Side chains at the interface of a minibinder and TsaE

The surface covered by this binder was a patch of beta strands, bordered by loops and a helical stretch, on the tRNA threonylcarbamoyladenosine biosynthesis protein TsaE from Ferrimicrobium. The binder was a helical miniprotein of 89 residues. All the structures, and whether each change helped or hurt binding, were computed predictions that no measurement confirmed.

The target sequence: MKLSVETAGAMFELGHRLGSALQPGDLVLLTGELGAGKTTFTQGVADGLGIQRSVTSPTFVTVKPYLLAGGGELYHVDLYRVDDPDYLYEQGILEELERGAMVVVEWAERSRLLDEYERLLVRIQLEGERRRLEVEATPGWQERLRWLL

The starting binder: SNEIDRIIKDLKVILEELKGDEDYKEAYLLTAEAIQALKKERFSAAAFFLLEIKDFFKDKGDKDLEKYFKNAHAIVKQAAKERHARDNQ

The two are predicted to dock like this:
């Protein structure tokens, strides 16, 4: 699936629509170069979940939890600086996902452990001042993906 | 456990010491989040909050608080593992 995104506001809104539809145990993978809009999209996701915004990307922080008002968590993971292929396992992120946490991973191509899970993959590409989104889903997601449009 | 209750008590003291200091606003907010997570027994989230706070104090050069938060993180991470084991029985 391919989408063209004209503004940061539109990127945020797409994230919001996804966040409003997330369910316990959902895994979302984000790829794209620096400045592509991954953080703006994730801010939208958090907003759609009702999370009060406090999203920052500090230089050496890899995992940021966000508490949901009704219980449960969102984990925002950024693998950009991670060299250990077992990092997500060793940090307990995969266990939290299996327990029903929602997880959003930036730079997900740096870990093969995610290949074993049902997931939504969002690729964000720069096209001048616009962005192109390519969205792929594993089989368990494909029915749900239709209404995200 | 008595260890988790001790950490909550310590964090409340630390929270008051950080209150109102703009240079420590990030650590203040993270400490408040850690307390809330611990009180709701969300130990995995609490462990990650504590790890962020440890890194904050490492960057400030405060070795005593860095060590405190490193130790608190280890205790809470173990509590998270024990909760997972009970839930899977």
């Amino acid at each position: 699936m391919k989408l063209s995104v004209e503004t940061a506001g539109a990127m945020f809104e797409l994230g919001h629509r996804l966040g409003s539809a997330l369910q316990p145990g959902d895994l979302v993978l984000l790829t794209g170069e620096l400045g592509a809009g991954k953080t703006t999209f994730t801010q939208g996701v958090a907003d759609g979940l009702g999370i009060q915004r406090s999203v920052t990307s500090p230089t050496f922080v890899t995992v940021k939890p966000y508490l949901l008002a009704g219980g449960g968590e969102l984990y925002h993971v950024d693998l950009y600086r991670v060299d250990d292929p077992d990092y997500l396992y060793e940090q307990g992120i995969l266990e939290e996902l299996e327990r029903g946490a929602m997880v959003v991973v930036e730079w997900a191509e740096r870990s093969r452990l995610l290949d074993e899970y049902e997931r939504l993959l969002v690729r964000i590409q720069l096209e001048g001042e616009r962005r192109r989104l390519e969205v792929e889903a594993t089989p368990g997601w494909q029915e749900r993906l239709r209404w995200l449009l | 456990s008595n260890e988790i209750d001790r950490i909550i008590k310590d964090l409340k003291v630390i929270l008051e010491e950080l209150k109102g200091d703009e240079d420590y606003k990030e650590a203040y907010l993270l400490t408040a989040e850690a307390i809330q997570a611990l009180k709701k027994e969300r130990f995995s989230a609490a462990a990650f909050f504590l790890l962020e706070i440890k890194d904050f104090f490492k960057d400030k050069g405060d070795k005593d608080l860095e060590k405190y938060f490193k130790n608190a993180h280890a205790i809470v991470k173990q509590a998270a593992k024990e909760r997972h084991a009970r839930d899977n029985q």

At each step, a script made one or more substitutions in the current lead, the best binder so far, and the variant was compared with that lead. The starting binder could not be placed on the target with confidence.

Step 1 made the substitution H84R in the binder's fourth helix, and it came out about level in the prediction. The longer, positively charged side chain left the placement uncertain, and the start remained the current lead.

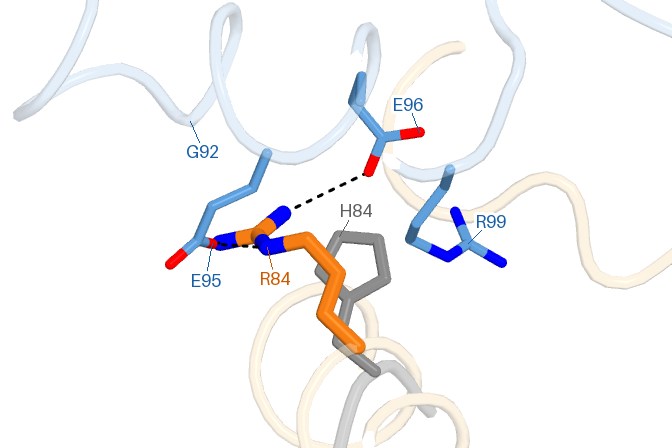
H84R is shown with target G92, E95, E96 and R99, with the old side chain gray, the new one orange and target residues blue, as in all the close-ups. In every panel, a dashed line is a polar contact in that particular model; the text follows the consensus of the predictions, so the two can differ.

Step 2 combined R42P, in the loop before the third helix, with A45V and D55E in that helix, and was predicted to destabilize the complex. Proline restricts the backbone and valine is less suited to a helix than alanine, but without a reliable placement neither could be blamed.

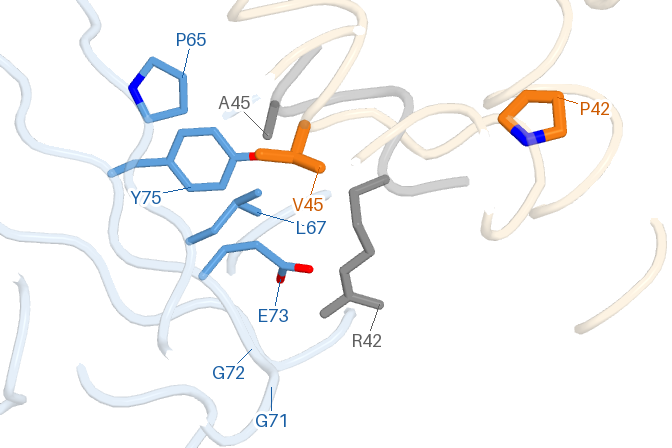
A45V and R42P are shown with target P65, L67, G71, G72, E73 and Y75.

In step 3, R42K, F48N and E52S together came out behind in the prediction. The loop kept its positive charge, while the third helix lost an aromatic ring and an acid. No dependable contacts showed which change mattered.

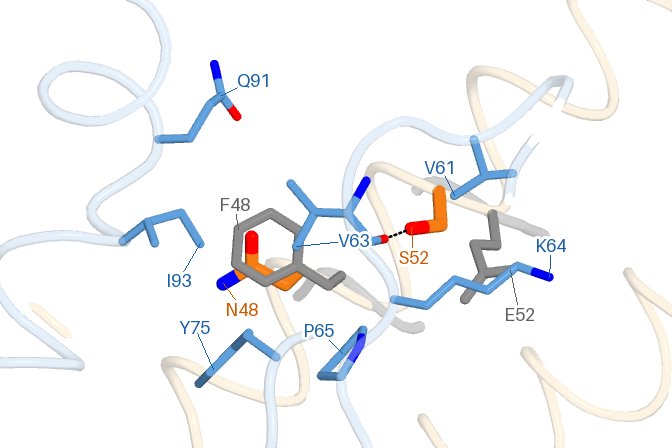
F48N and E52S are shown with target V61, V63, K64, P65, Y75, Q91 and I93.

Step 4 paired A45I with F49V and was inferior by the score. Both put beta-branched side chains into the third helix, a turn apart. That may have strained the helix, although the binding geometry remained unresolved.

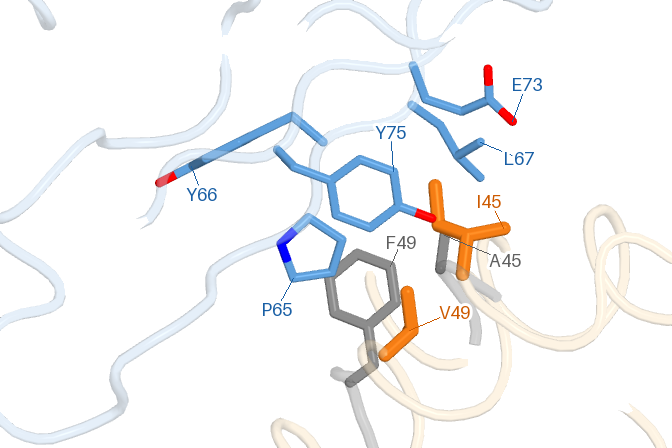
A45I and F49V appear with target P65, Y66, L67, E73 and Y75.

Step 5 brought R42P, F48I and D55N, which were predicted to destabilize the complex. The binder lost charges from the loop and third helix and traded a flat ring for a branched chain. Its position was again too uncertain to supply a reason.

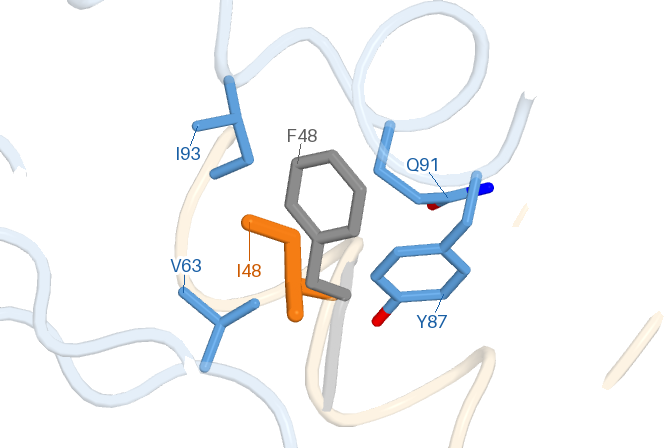
F48I appears with target V63, Y87, Q91 and I93, with the old binder superimposed on the new pose.

Step 6, A45E with E52D, came out behind in the prediction. A small nonpolar residue in the third helix became an acid, and an existing acid was shortened. The model offered no trustworthy interface to explain the loss.

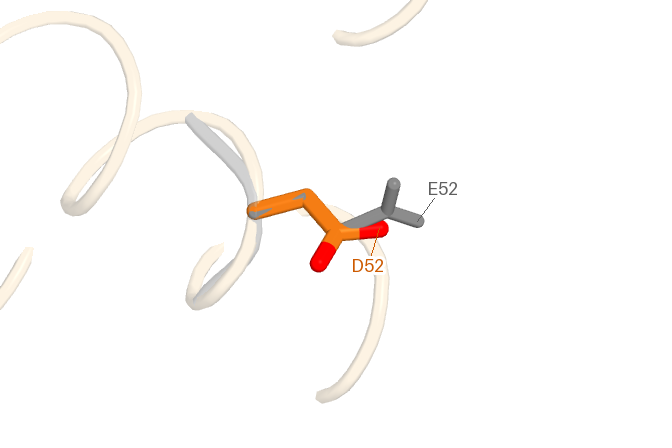
E52D is shown with the old binder laid onto the new pose and no target residue near enough to draw.

In step 7, F49M alone was about equal by the score. Flexible methionine kept this third-helix position hydrophobic, but the binder still had no settled placement, and the substitution was not kept.

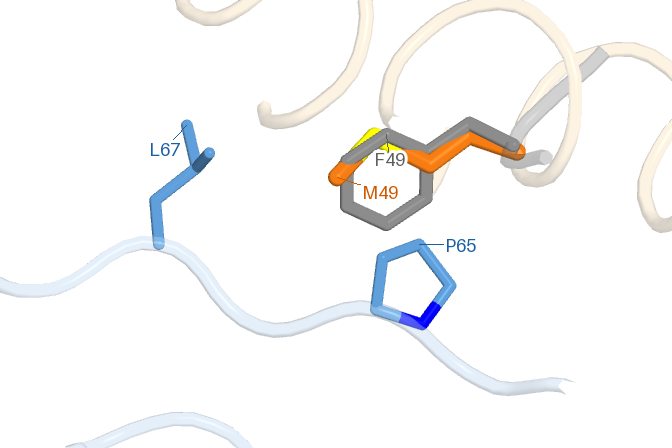
F49M is shown with target P65 and L67.

Step 8 tried F48D next door, and it was predicted to destabilize the complex. Because this substitution came alone, it suggested that the position preferred a hydrophobic ring to a short acid, though no reliable contacts supported that inference. The start was still the current lead.

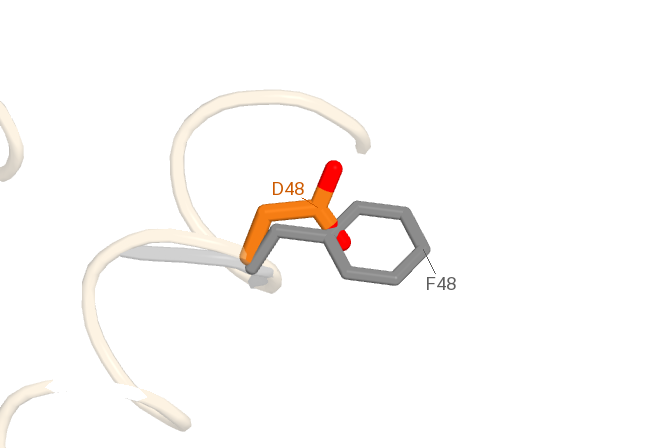
F48D is shown with the old binder superimposed on the new pose and no target residue within drawing distance.

Step 9 made D87T in the fourth helix and came out far ahead in the prediction. The binder now had a confident placement, yet its T87 made no consistent contact with the target, so the contacts did not explain the gain. This variant became the current lead.

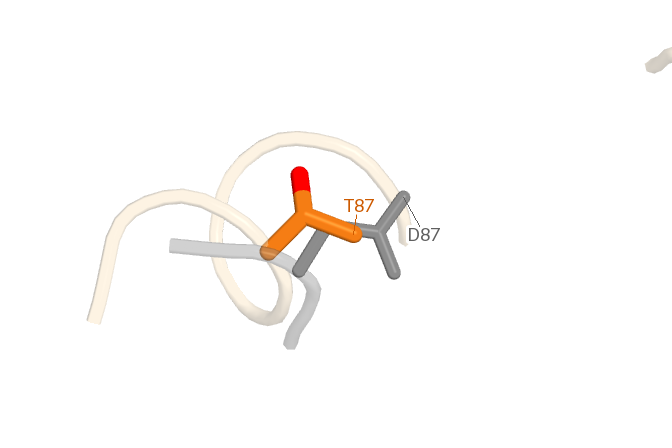
D87T is shown with the old binder laid onto the new pose and no target residue close enough to include.

Step 10 combined E33R, in the second helix, with R42K and E52S, and was far inferior by the score. In the lead, binder E33 only grazed target P58. Binder R42 lay against target L67 and G71, hydrogen bonded to the backbone of G72 and formed a salt bridge with E73. Binder E52 rested on target V61 and hydrogen bonded to the backbone of T62 and V63. The variant could no longer be placed reliably. Perhaps lysine and serine failed to reproduce those polar contacts, but the substitutions were not separated.

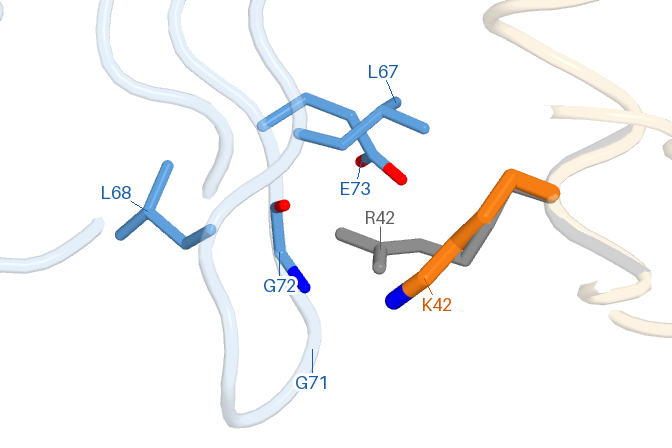
R42K appears with target L67, L68, G71, G72 and E73, with the variant laid onto the earlier design's pose.

Step 11 paired L30D with T87D and came out behind in the prediction. Binder L30, in the second helix, had packed against target P58 and V61. Its replacement formed salt bridges with target R53 and K64, while binder D87 paired with target R99. The binder shifted, its E26 leaving target P58 and T59 for R53, and its R42 losing its packing on target L67. The new charge pairs apparently did not repay what was lost, and neither substitution was kept.

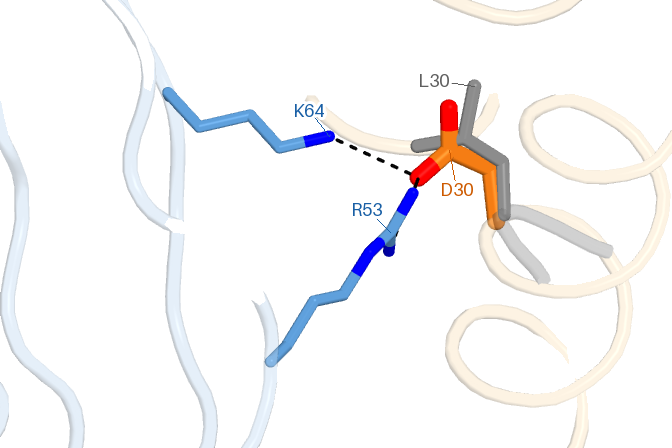
L30D appears with target R53 and K64, with the old binder superimposed on the new pose.

Step 12 introduced E33D, K40W and R42Y, which were predicted to stabilize the complex greatly. Binder D33 formed a salt bridge with target R53, where glutamate had merely brushed P58. Late in the second helix, binder K40 had scarcely reached target L67, whereas W40 packed against L67 and G71. Binder Y42 gave up arginine's salt bridge with target E73, but kept the hydrogen bond to the G72 backbone and lay against L67, G72 and E73.

The binder also shifted away from target P58 and T59, bringing its Q36 and A37 onto target L67 and its S44 onto target E96. Enclosing a leucine with aromatic rings plausibly helped, especially beside glycines, which let a ring approach the backbone. The credit belonged to the group, however, and all three substitutions entered the current lead.

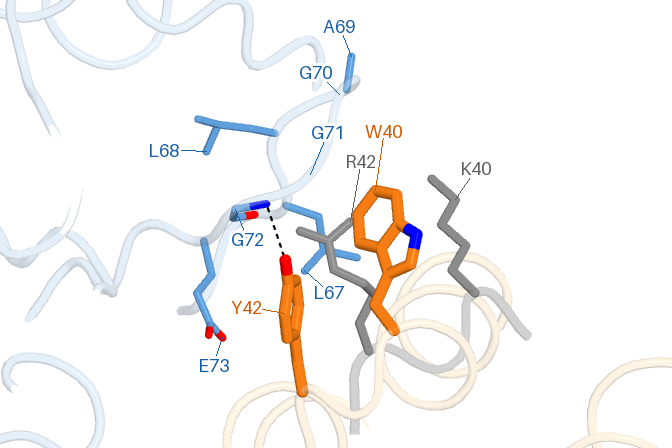
R42Y and K40W are shown with the target stretch from L67 to E73.

Step 13, F48T, was inferior by the score. Binder F48 had spanned target V63, P65, Y75 and I93, and threonine retained only P65. Binder W40 picked up target G70, but that evidently did not compensate. The likely cause was that a small side chain left much of this hydrophobic patch uncovered, consistent with the earlier losses when position 48 held aspartate, asparagine or isoleucine.

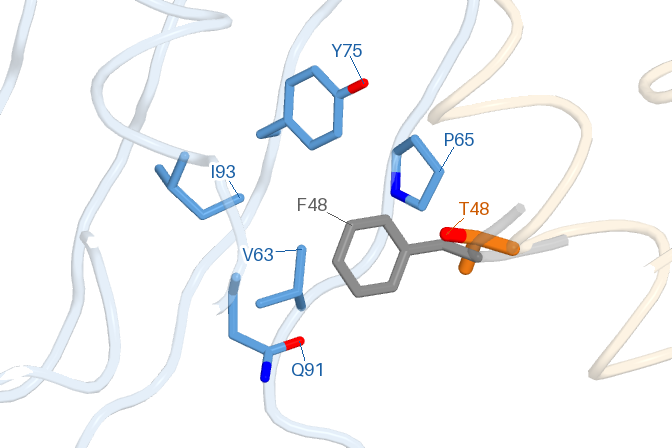
F48T is shown with target V63, P65, Y75, Q91 and I93.

Step 14 joined E52R to R83A and came out far behind in the prediction. Binder E52 had formed a salt bridge with target K64. Arginine there touched target V61 and K64, but put positive charge beside positive charge. In the fourth helix, R83A removed a similar close approach to target R99, along with most of the packing on it. The charge reversal seemed the likelier culprit, though it was not tested alone.

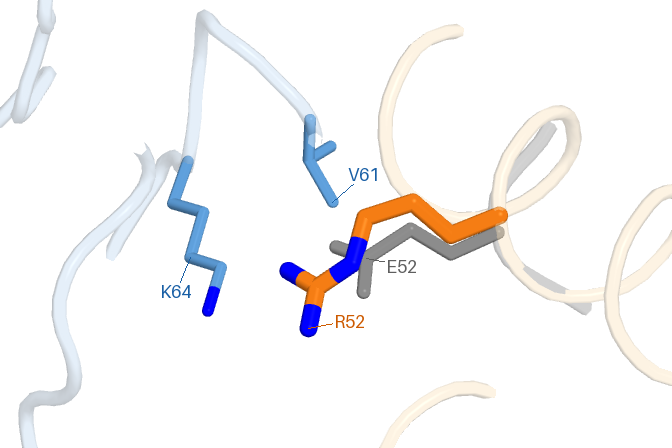
E52R is shown with target V61 and K64.

In step 15, S1D, D33E and F49L were predicted to destabilize the complex. The binder's first residue had no lasting target contact in either form. Binder E33 kept the salt bridge with target R53, added packing on R53 and L67, and hydrogen bonded to the L67 backbone. Binder F49 had covered target P65 and L67, but leucine reached only P65. Losing the ring may have outweighed the added contacts, which also included binder L30 on target R53 and binder A45 on target Y75.

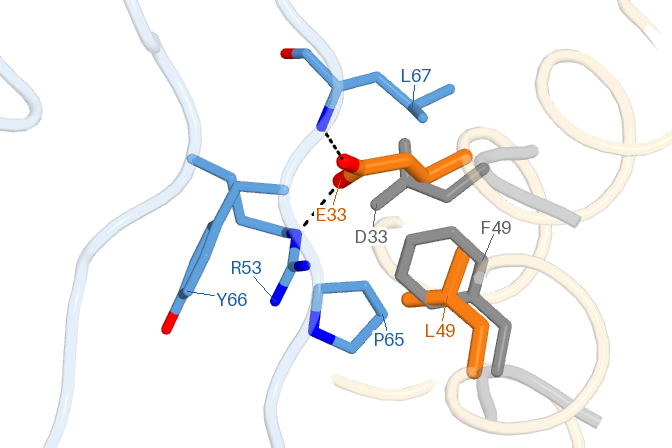
D33E and F49L appear with target R53, P65, Y66 and L67.

Step 16 tried D33E with F49I on the same lead and was far inferior by the score. Binder E33 made the same contacts as in the previous variant, and isoleucine likewise held target P65 while losing L67. The contacts therefore did not explain the larger drop. Beta branching in the helix might have contributed, but this variant also lacked S1D.

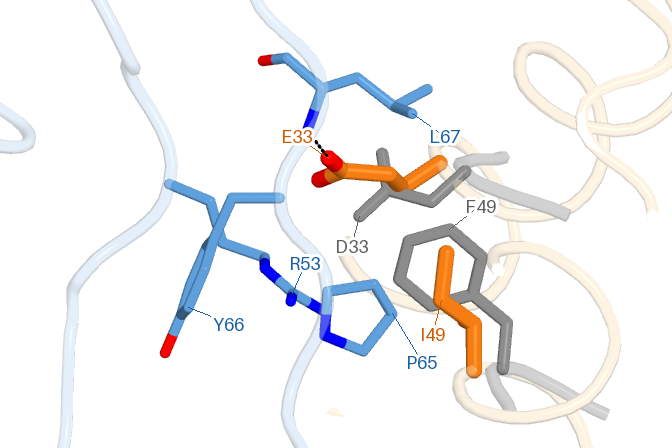
D33E and F49I appear with target R53, P65, Y66 and L67.

Step 17 paired S44T with T87D and came out ahead in the prediction. Early in the third helix, binder T44 kept serine's packing and hydrogen bond with target E96 and, with an extra methyl group, also reached Y75. Binder D87 formed a salt bridge with target R99, which threonine had hardly touched. Binder A45 gained contact with target Y75, binder F48 exchanged target Y75 for Q91, and binder H84 lost a hydrogen bond to target E96.

Both substitutions entered the current lead, and neither could be credited alone. Removing that same aspartate had been strongly favored in step 9, so its value probably depended on the rest of the interface.

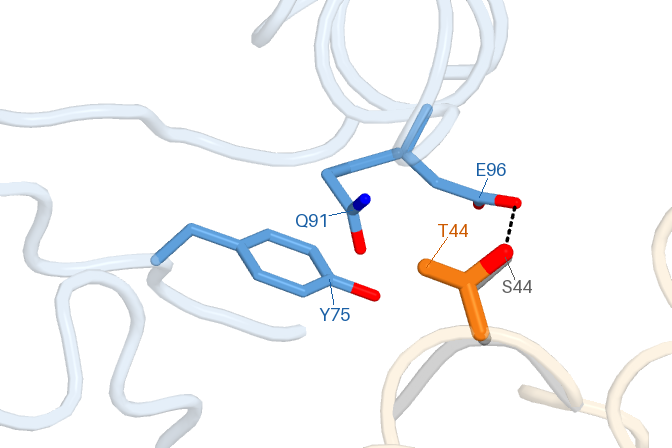
S44T is shown with target Y75, Q91 and E96.

Step 18, H84N, was predicted to leave the stability of the complex about unchanged. Binder H84 had packed against target E95 and hydrogen bonded to it. Asparagine kept the packing and bonded to target R99 instead. This looked like an even exchange, and the lead kept its histidine.

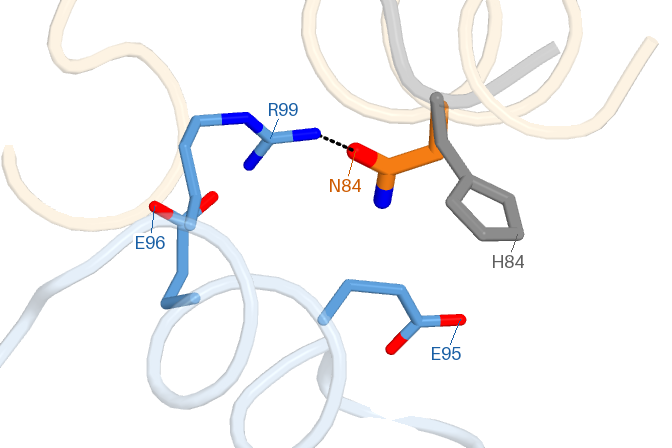
H84N is shown with target E95, E96 and R99.

Step 19 combined T44Y with H84K and came out behind in the prediction. Binder Y44 spread over target Q91, G92, E95 and E96, losing Y75 and moving its hydrogen bond from E96 to E95. Binder K84 still lay against target E95 but hydrogen bonded to Y89 instead, and binder F48 moved from target Q91 back to Y75. Tyrosine may have been too bulky for threonine's place, though the lysine could also have been responsible.

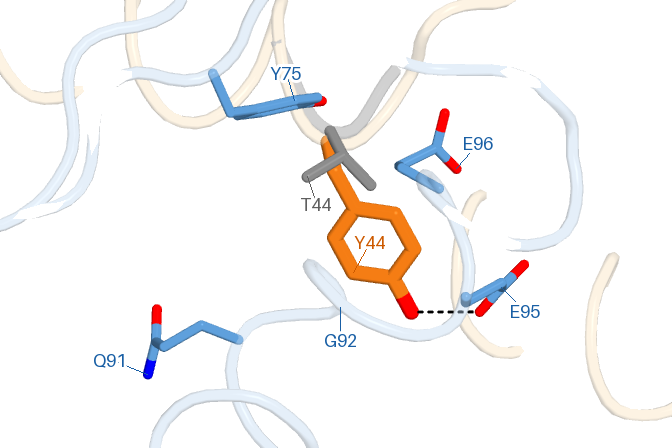
T44Y is shown with target Y75, Q91, G92, E95 and E96.

The best design overall was the lead from step 17. It differed from the start by E33D, K40W, R42Y and S44T, with position 87 back at aspartate. It came out far ahead of the start in the prediction and had a confidently modelled interface.

The final binder: SNEIDRIIKDLKVILEELKGDEDYKEAYLLTADAIQALKWEYFTAAAFFLLEIKDFFKDKGDKDLEKYFKNAHAIVKQAAKERHARDNQ

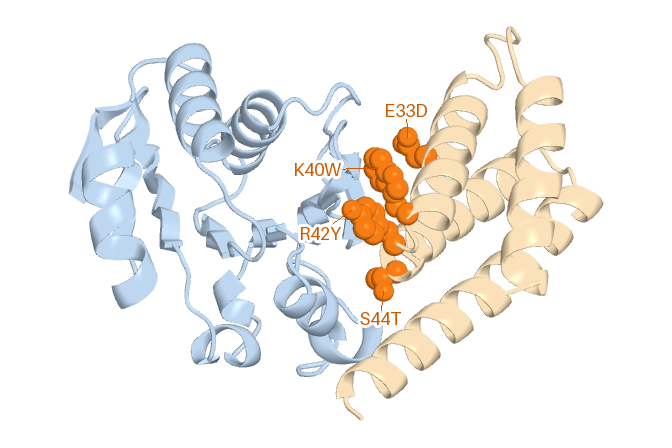
The whole final complex is shown with the target pale blue, the binder pale orange and the side chains that differ from the start as orange spheres.

What the predictions favored on this target was an aromatic core over the strands and the neighboring loop. Binder F48 covered target V63, P65, Q91 and I93, and binder F49 bridged target P65 and L67. Binder W40 and Y42 gathered around that same leucine, helped by binder Q36 and A37, with the tyrosine also hydrogen bonding to the backbone of target G72. Beside target Y75, the favored binder residues were small: alanine at 45, and at 44 a threonine that also hydrogen bonded to target E96.

Around that core, the favored design set acids against the target's basic residues, with binder D33 facing R53, binder E52 facing K64 and, in this setting at least, binder D87 facing R99. Binder position 84 accepted histidine or asparagine about equally. The predictions argued against replacing the rings at binder positions 48 and 49, putting bulky residues at 44 or 45, and bringing positive charge up to target K64, although much of that evidence came from combined substitutions. They gave no support to trading hydrophobic coverage for extra polar contacts.